# Substitutions in a nanobody designed against a Clostridium Imm33 domain-containing protein

The target was the immunity protein Imm33 domain-containing protein from Clostridium sp.

Target sequence: MKKLKLKGEDIKPLLEWDGPSGCIATDKITVEGFKIGYMYREKPNPKYPDSGWRFFQGEESDEYIKDVKNSGIYDLNTICNYDPSIIPLLKSPYGVCYYRDKMGTFRGEKLK

Starting nanobody, numbered sequentially and not by an antibody scheme: EVQLVESGGGLVQAGGSLRLSCVASGITIEDSVMAWYRQPPGNERDWVATIFDDSIIYADSVKGRFTVSRDNAKNTLYLQMNSLEPEDTATYYCWDAFRTIWGQGTLVTVSS

This is the structural model for those sequences.
């Protein structure tokens, strides 16, 4: 069982979200406590109530990401507690991504 | 230099209408995720609507009353607000999600 940086009692209701709120985040965020450096929204996985959002620290190797043990399924509000700066980006449509520039500011573009 | 400039706010009686404009410079709004937010007095900023390509989504509280449109030739985003109610009183903000840029806001006051 993973030891998350934030416990359930630390999670505050930062997000009002209508519809499926599940998402995926790598352990770099939830276990190691790094801020989100890359995020994208894809079509939801029909197997669970999926928002389509995927969150990364941004420097994970392809091998790290491909190993499902390095990621978890979370509620969007939980991930907002790890990094509230993502909140204004979450209403973006499927098929977009965001990354931080060298000043630490998120920039977006269409997902290729 | 990227700027978003909102206009069209003002005082209006309940049941009335207003059209807000957001003129963008330094970017092409047709290539971005654009949104309207509003901040009621003493409250947090609330999402109103998002437009990307031909897709528009609305918050439940404004569906059927508010309409977003975009004039790509004028690089301008619009918010047509009909059947206004006192609870629509807020500062309305234009948001460019890809650039993470807010406009300055335009105040809408709806009186009974």
């Amino acid at each position: 069982m993973k030891k998350l940086k934030l416990k359930g009692e630390d999670i505050k209701p930062l997000l009002e979200w209508d519809g499926p709120s599940g998402c995926i985040a790598t352990d770099k965020i939830t276990v190691e406590g790094f801020k989100i450096g890359y995020m994208y929204r894809e079509k939801p996985n029909p197997k669970y109530p999926d928002s389509g959002w995927r969150f990364f620290q941004g420097e994970e190797s392809d091998e790290y990401i491909k190993d499902v043990k390095n990621s978890g399924i979370y509620d969007l509000n939980t991930i907002c507690n790890y990094d509230p700066s993502i909140i204004p980006l979450l209403k973006s449509p499927y098929g977009v991504c965001y990354y931080r520039d060298k000043m630490g500011t998120f920039r977006g573009e269409k997902l290729k | 230099e990227v700027q978003l400039v909102e206009s069209g706010g003002g005082l209006v009686q309940a049941g009335g209408s207003l059209r807000l404009s957001c003129v963008a410079s330094g970017i092409t709004i047709e290539d971005s995720v654009m949104a309207w937010y509003r901040q009621p007095p003493g409250n947090e900023r609330d999402w109103v609507a998002t437009i990307f390509d031909d897709s528009i989504i609305y918050a439940d509280s404004v569906k059927g009353r508010f309409t977003v449109s975009r004039d790509n030739a004028k690089n301008t985003l619009y918010l047509q607000m009909n059947s206004l109610e006192p609870e629509d009183t807020a500062t309305y903000y234009c948001w460019d999600a890809f650039r993470t840029i807010w406009g300055q806001g335009t105040l809408v006051t709806v009186s009974s």

All structures and outcomes described here were predicted by computation, and none was tested in the laboratory.

(1) The first candidate carried A97->F in CDR3 and was favored by the calculation over the starting design. The alanine had rested against target Y98, whereas the phenylalanine lay against target L89, K91 and S92, where a helix gives way to a loop. The larger ring probably buried more nonpolar surface. Elsewhere, binder F98 gained contact with target K110, binder Y37 lost its hydrogen bond to the backbone of target P88, and binder D60 no longer sat near the like-charged target D18. Binder R99 lost its backbone hydrogen bond to target R107, and their positive charges drew close. This candidate became the baseline.

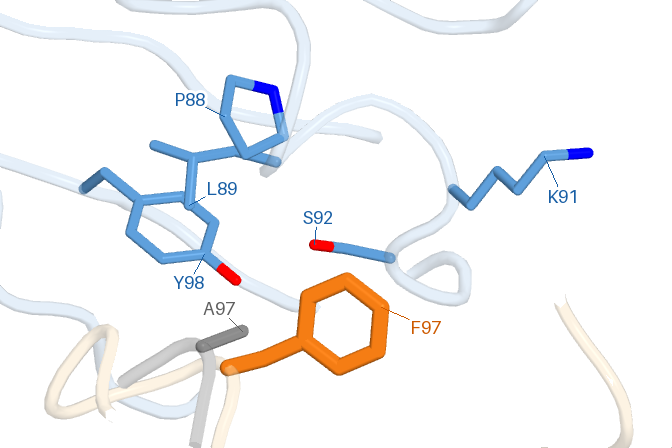
A97->F near target P88, L89, K91, S92 and Y98, with the old side chain in gray, the new one in orange and target residues in blue. Dashes in these pictures mark polar contacts in a single prediction; the description keeps to bonds found in a majority of the models.

(2) T100->Q, also in CDR3, was strongly disfavored relative to the baseline. The threonine had only grazed target L89, T105 and F106, yet with glutamine the binder could not be placed on the target with confidence. Such light contacts did not explain so large an effect. T100 was retained.

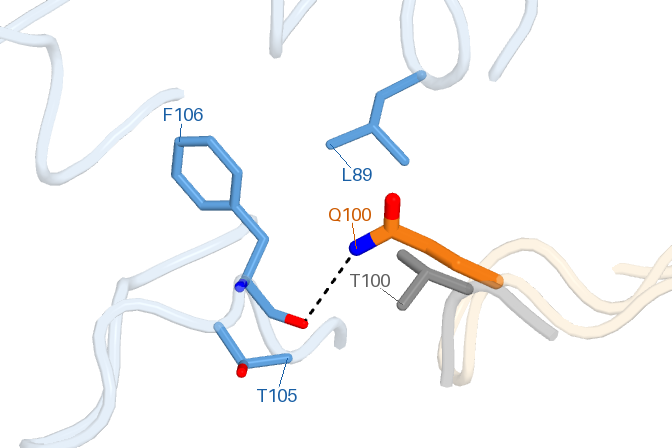
T100->Q beside target L89, T105 and F106.

(3) The CDR2 substitution T50->I was heavily disfavored by the calculation. T50 had made marginal contact with target P93, and the isoleucine candidate had no reliable binding orientation. The position may have lacked room for a larger side chain, or may have needed the threonine hydroxyl. The baseline was unchanged.

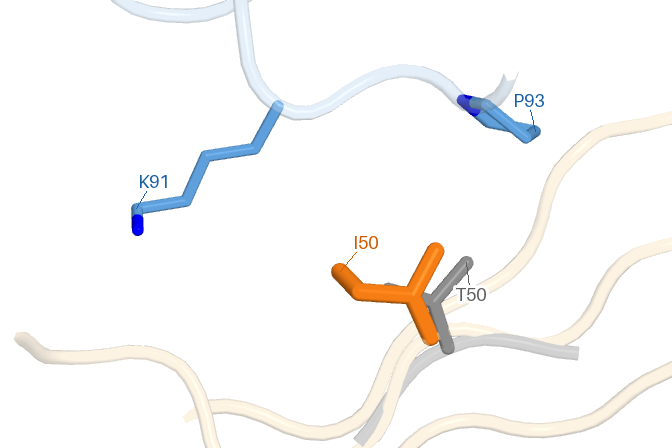
T50->I laid onto the earlier design's pose, with target K91 and P93.

(4) With V33->A in CDR1, the calculation favored the candidate. Alanine stayed against target P93, as valine had, and binder T50 now settled against the same proline. Contacts between binder W47 and target K91, and between binder F98 and target K110, were lost. The smaller side chain plausibly let the proline seat more closely between CDR1 and CDR2. The substitution joined F97 in the baseline.

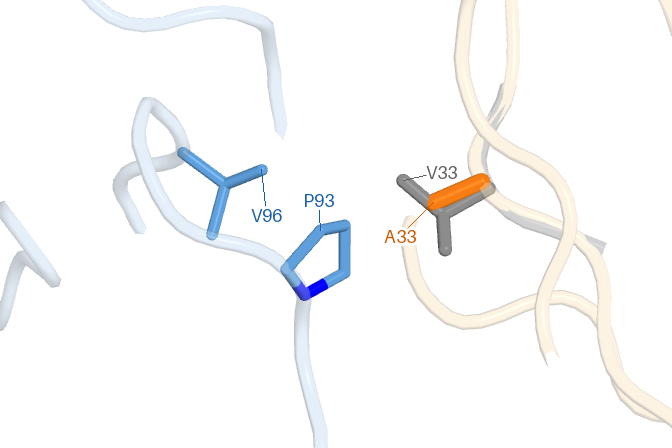
V33->A with target P93 and V96.

(5) D53->E in CDR2 was neither favored nor disfavored. The aspartate had formed a salt bridge with target K110, and the longer glutamate kept it while also lying against the lysine. The charge pairing therefore seemed to matter more than the length of the acidic side chain. The baseline kept D53.

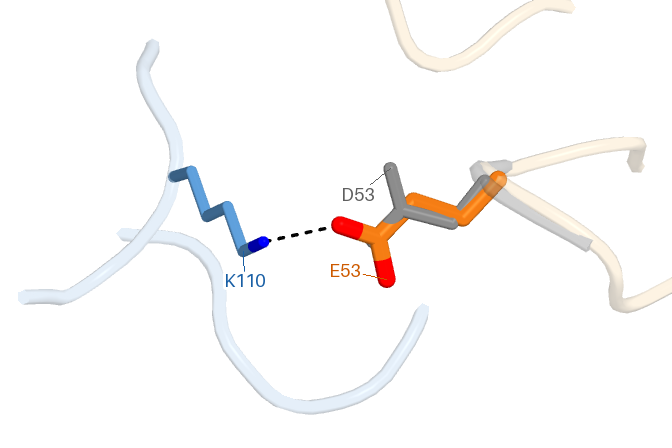
D53->E next to target K110.

(6) The candidate bearing F52->E in CDR2 was disfavored by the calculation. The phenylalanine had spanned target P93, V96 and K110, but glutamate touched only P93 and formed no salt bridge with the lysine. Binder W47 regained target K91 and binder W95 reached target L89, while binder D60 again approached the like charge of target D18. Replacing a ring with a carboxylate on a largely nonpolar patch probably cost more than the added contacts returned, and F52 stayed.

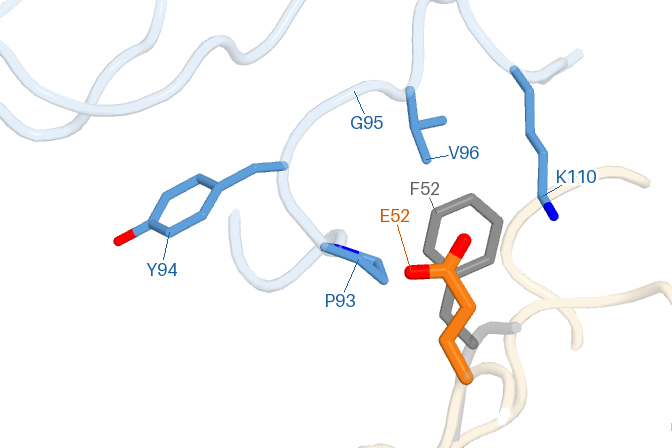
F52->E among target P93, Y94, G95, V96 and K110.

(7) T100->Q, tried again on the baseline that now contained A33, was favored. Here the threonine had rested on target F106. Glutamine instead lay against target L89 and formed a hydrogen bond to the F106 backbone, a pairing suited to its longer chain and amide tip. Binder R99 also recovered its backbone hydrogen bond to target R107, and their charges were no longer close. Only V33->A distinguished this candidate from candidate 2, which suggested that the fit around target P93 influenced what CDR3 could accommodate. Q100 was carried forward.

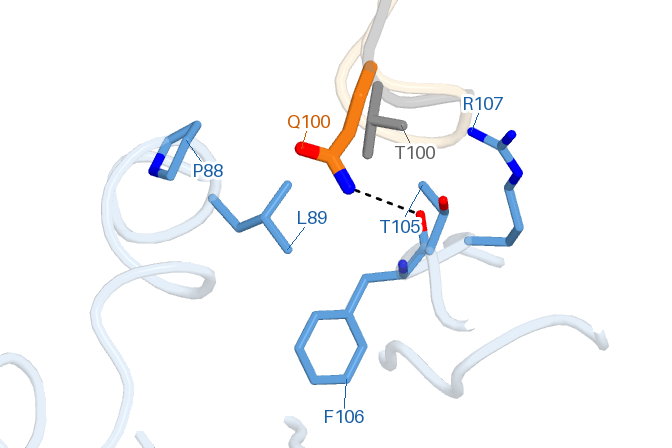
T100->Q with target P88, L89, T105, F106 and R107.

(8) T50->I was retested on the updated baseline, and the calculation strongly disfavored it. Both threonine and isoleucine sat against target P93, but the candidate lost the backbone hydrogen bond from binder R99 to target R107. Extra bulk beside the proline may have disturbed the fit as far away as CDR3, although the contacts explained the size of the penalty only in part. Threonine was kept, having been preferred in both backgrounds.

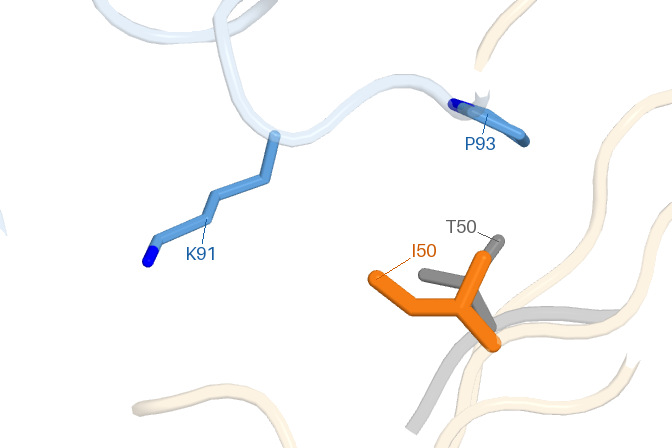
T50->I beside target K91 and P93.

(9) S32->R in CDR1 was disfavored by a wide margin. The serine had no persistent contact with the target, and the arginine candidate yielded no dependable model of the complex. No lost contact accounted for this, though a long, charged side chain might have distorted the loop next to binder A33. The substitution was dropped.

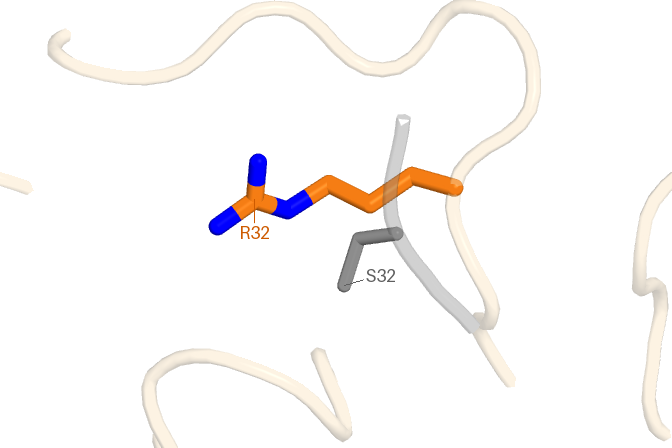
S32->R laid onto the earlier design's pose, with no target residue near enough to be drawn.

(10) For Q100->Y in CDR3, the calculation strongly disfavored the candidate. Glutamine had combined contact with target L89 and a hydrogen bond to the backbone of target F106, whereas tyrosine left the binder's placement uncertain. A rigid, bulky ring probably could not reproduce the fit of the flexible amide. Q100 remained in the baseline.

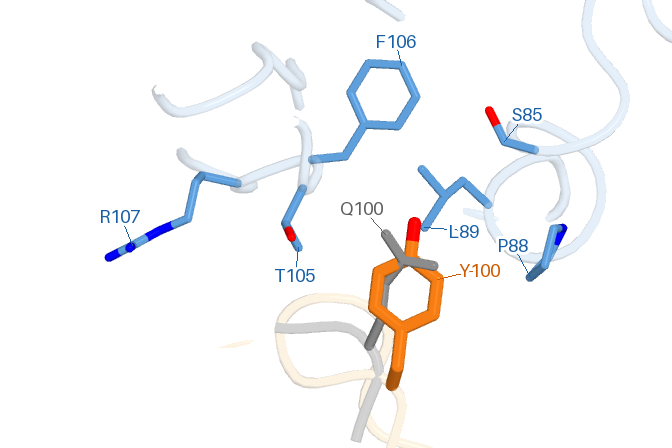
Q100->Y near target S85, P88, L89, T105, F106 and R107.

(11) The CDR3 substitution R99->Q was disfavored. Both residues made the backbone hydrogen bond to target R107, an interaction that needs no particular side chain. Removing a positive charge near the target arginine thus brought no predicted benefit, and the contacts left the decline unexplained. R99 was retained.

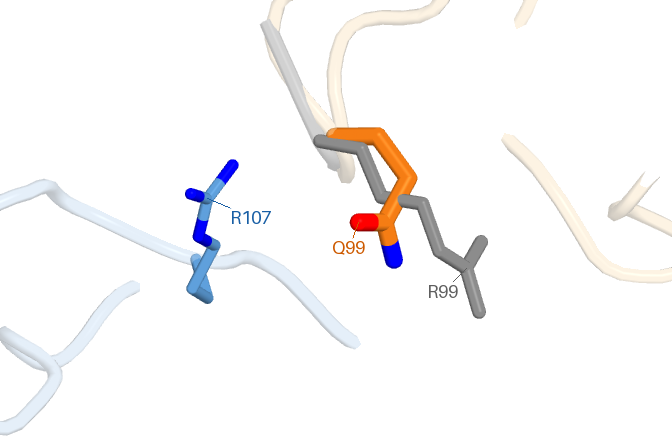
R99->Q alongside target R107.

(12) F52->I in CDR2 was strongly disfavored by the calculation. Isoleucine preserved the contacts with target P93 and K110 but lost target V96, and the binder shifted on the target. Glutamate had also lost V96 in candidate 6. Together these results suggested that hydrophobicity alone was insufficient, and that the reach and flat face of phenylalanine helped to set the binder's orientation. The baseline stood.

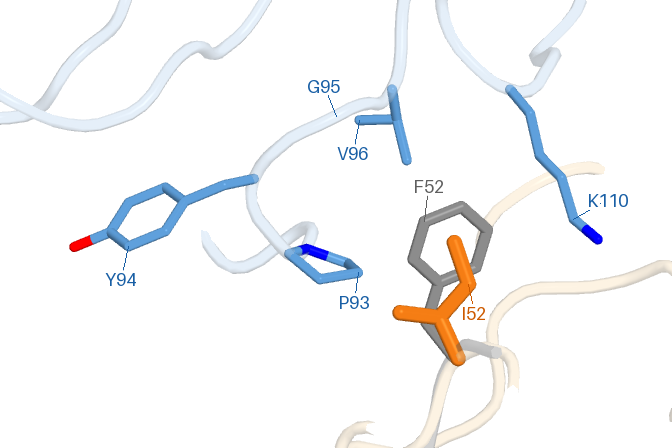
F52->I with target P93, Y94, G95, V96 and K110.

(13) The candidate with F97->V in CDR3 was heavily disfavored. Phenylalanine had covered target L89, K91 and S92, and with valine no well-defined complex was predicted. Like the original alanine, valine was probably too short to fill this site, and its branching close to the backbone may have been a further liability. F97 was kept.

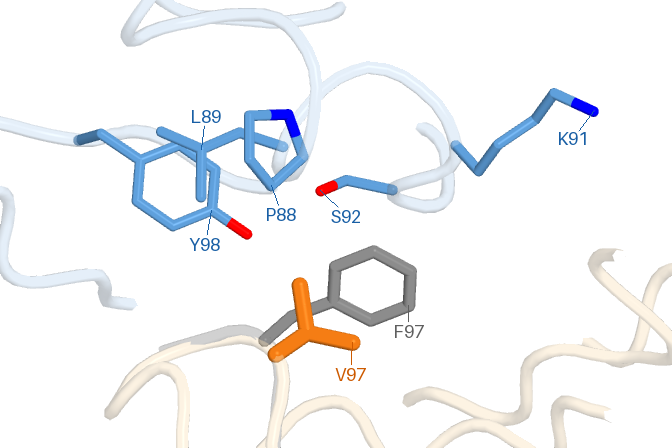
F97->V near target P88, L89, K91, S92 and Y98.

(14) I57->E in CDR2 was favored by the calculation. Neither residue made lasting contact with the target, so the interface offered no direct explanation. Glutamate may have suited an exposed position better than isoleucine, or its charge may have complemented the target's lysines at a distance. The candidate became the new baseline.

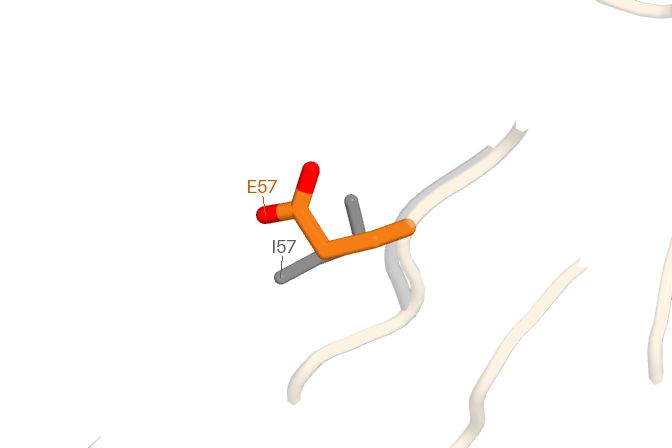
I57->E, with no target residue close enough to be shown.

(15) R99->D in CDR3 was essentially neutral in the calculation. The backbone hydrogen bond to target R107 survived the charge reversal, but the aspartate formed no salt bridge with that arginine. The position appeared to act mainly through its backbone, although this did not explain why glutamine had fared worse than arginine while aspartate matched it. The baseline retained R99.

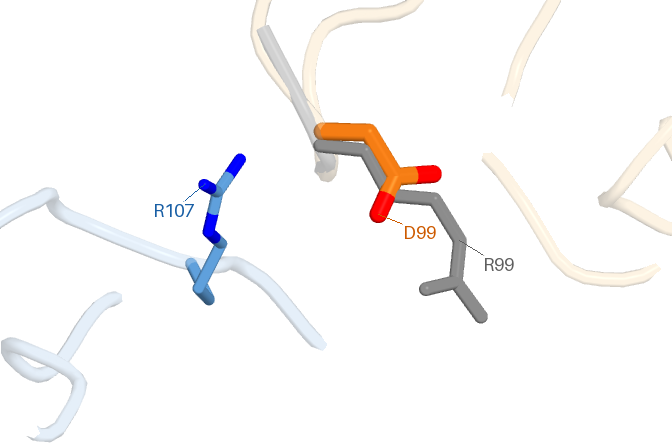
R99->D next to target R107.

(16) The binder substitution F98->Y in CDR3 was disfavored. Tyrosine kept the contacts with target V96, G108 and E109, along with the main-chain hydrogen bond to G108. It added a hydrogen bond to the backbone of target K110 but lost contact with target Y98. The new bond apparently did not repay the lost aromatic packing and the likely cost of drawing a hydroxyl out of water. Binder F98 stayed.

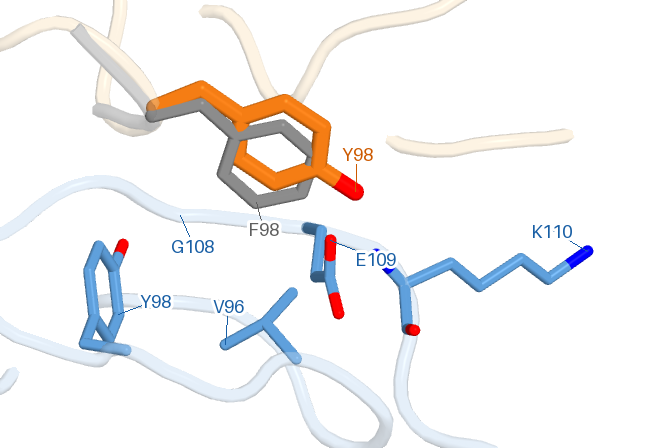
Binder F98->Y with target V96, Y98, G108, E109 and K110.

(17) D53->W in CDR2 was disfavored relative to the baseline. Tryptophan lay against target K110 but could not replace the aspartate's salt bridge. Since glutamate had been tolerated, a negative charge seemed more useful here than additional contact area. The substitution was not adopted.

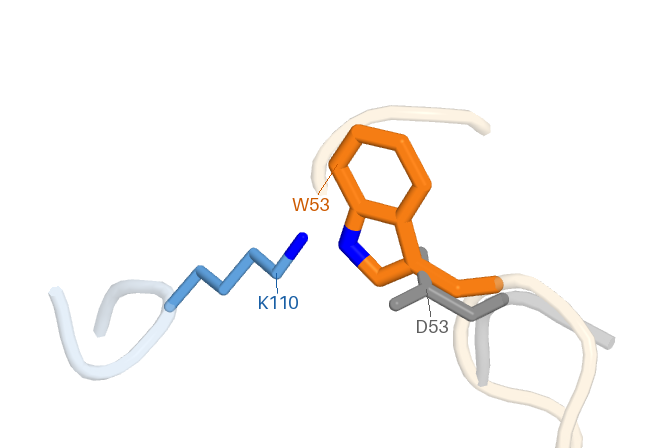
D53->W beside target K110.

The best design overall was candidate 14, which combined V33->A, I57->E, A97->F and T100->Q. The calculation strongly favored it over the starting nanobody and predicted its interface with confidence.

Final sequence: EVQLVESGGGLVQAGGSLRLSCVASGITIEDSAMAWYRQPPGNERDWVATIFDDSIEYADSVKGRFTVSRDNAKNTLYLQMNSLEPEDTATYYCWDFFRQIWGQGTLVTVSS

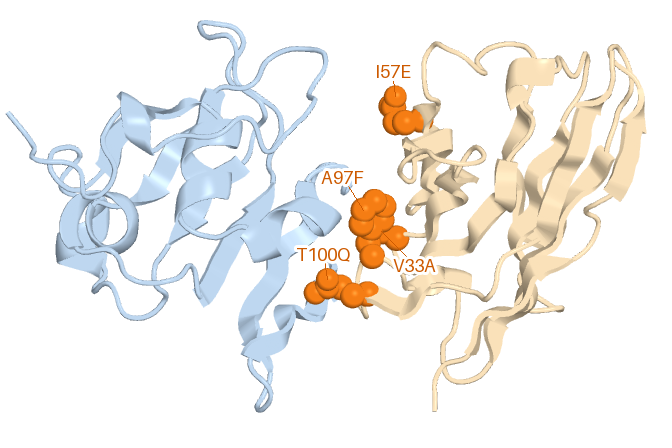
The final complex, with the target in pale blue, the binder in pale orange and the side chains that differ from the start as orange spheres.

In the final model, CDR3 carried much of the interface. The predictions favored phenylalanine at binder position 97, against target L89, K91 and S92, and at binder position 98, against target V96, Y98, G108 and E109. Binder residues 98 to 100 formed hydrogen bonds along the target strand from F106 to G108. Arginine or aspartate served at position 99, and glutamine was favored at position 100 only once A33 was present. Binder W95 and W47, which were never varied, lay against target P88 and K91, respectively.

Around target P93, the predictions favored a small alanine at binder position 33, threonine at 50 and phenylalanine at 52, with an acidic residue at 53 to pair with target K110. Glutamate at binder position 57 was favored without any steady contact. The changes to avoid in the binder, according to the calculation, were the bulkier R32, I50 and Y100, loss of the ring at 52 or 97, an added hydroxyl at 98, glutamine at 99, and exchange of the salt bridge at 53 for packing alone.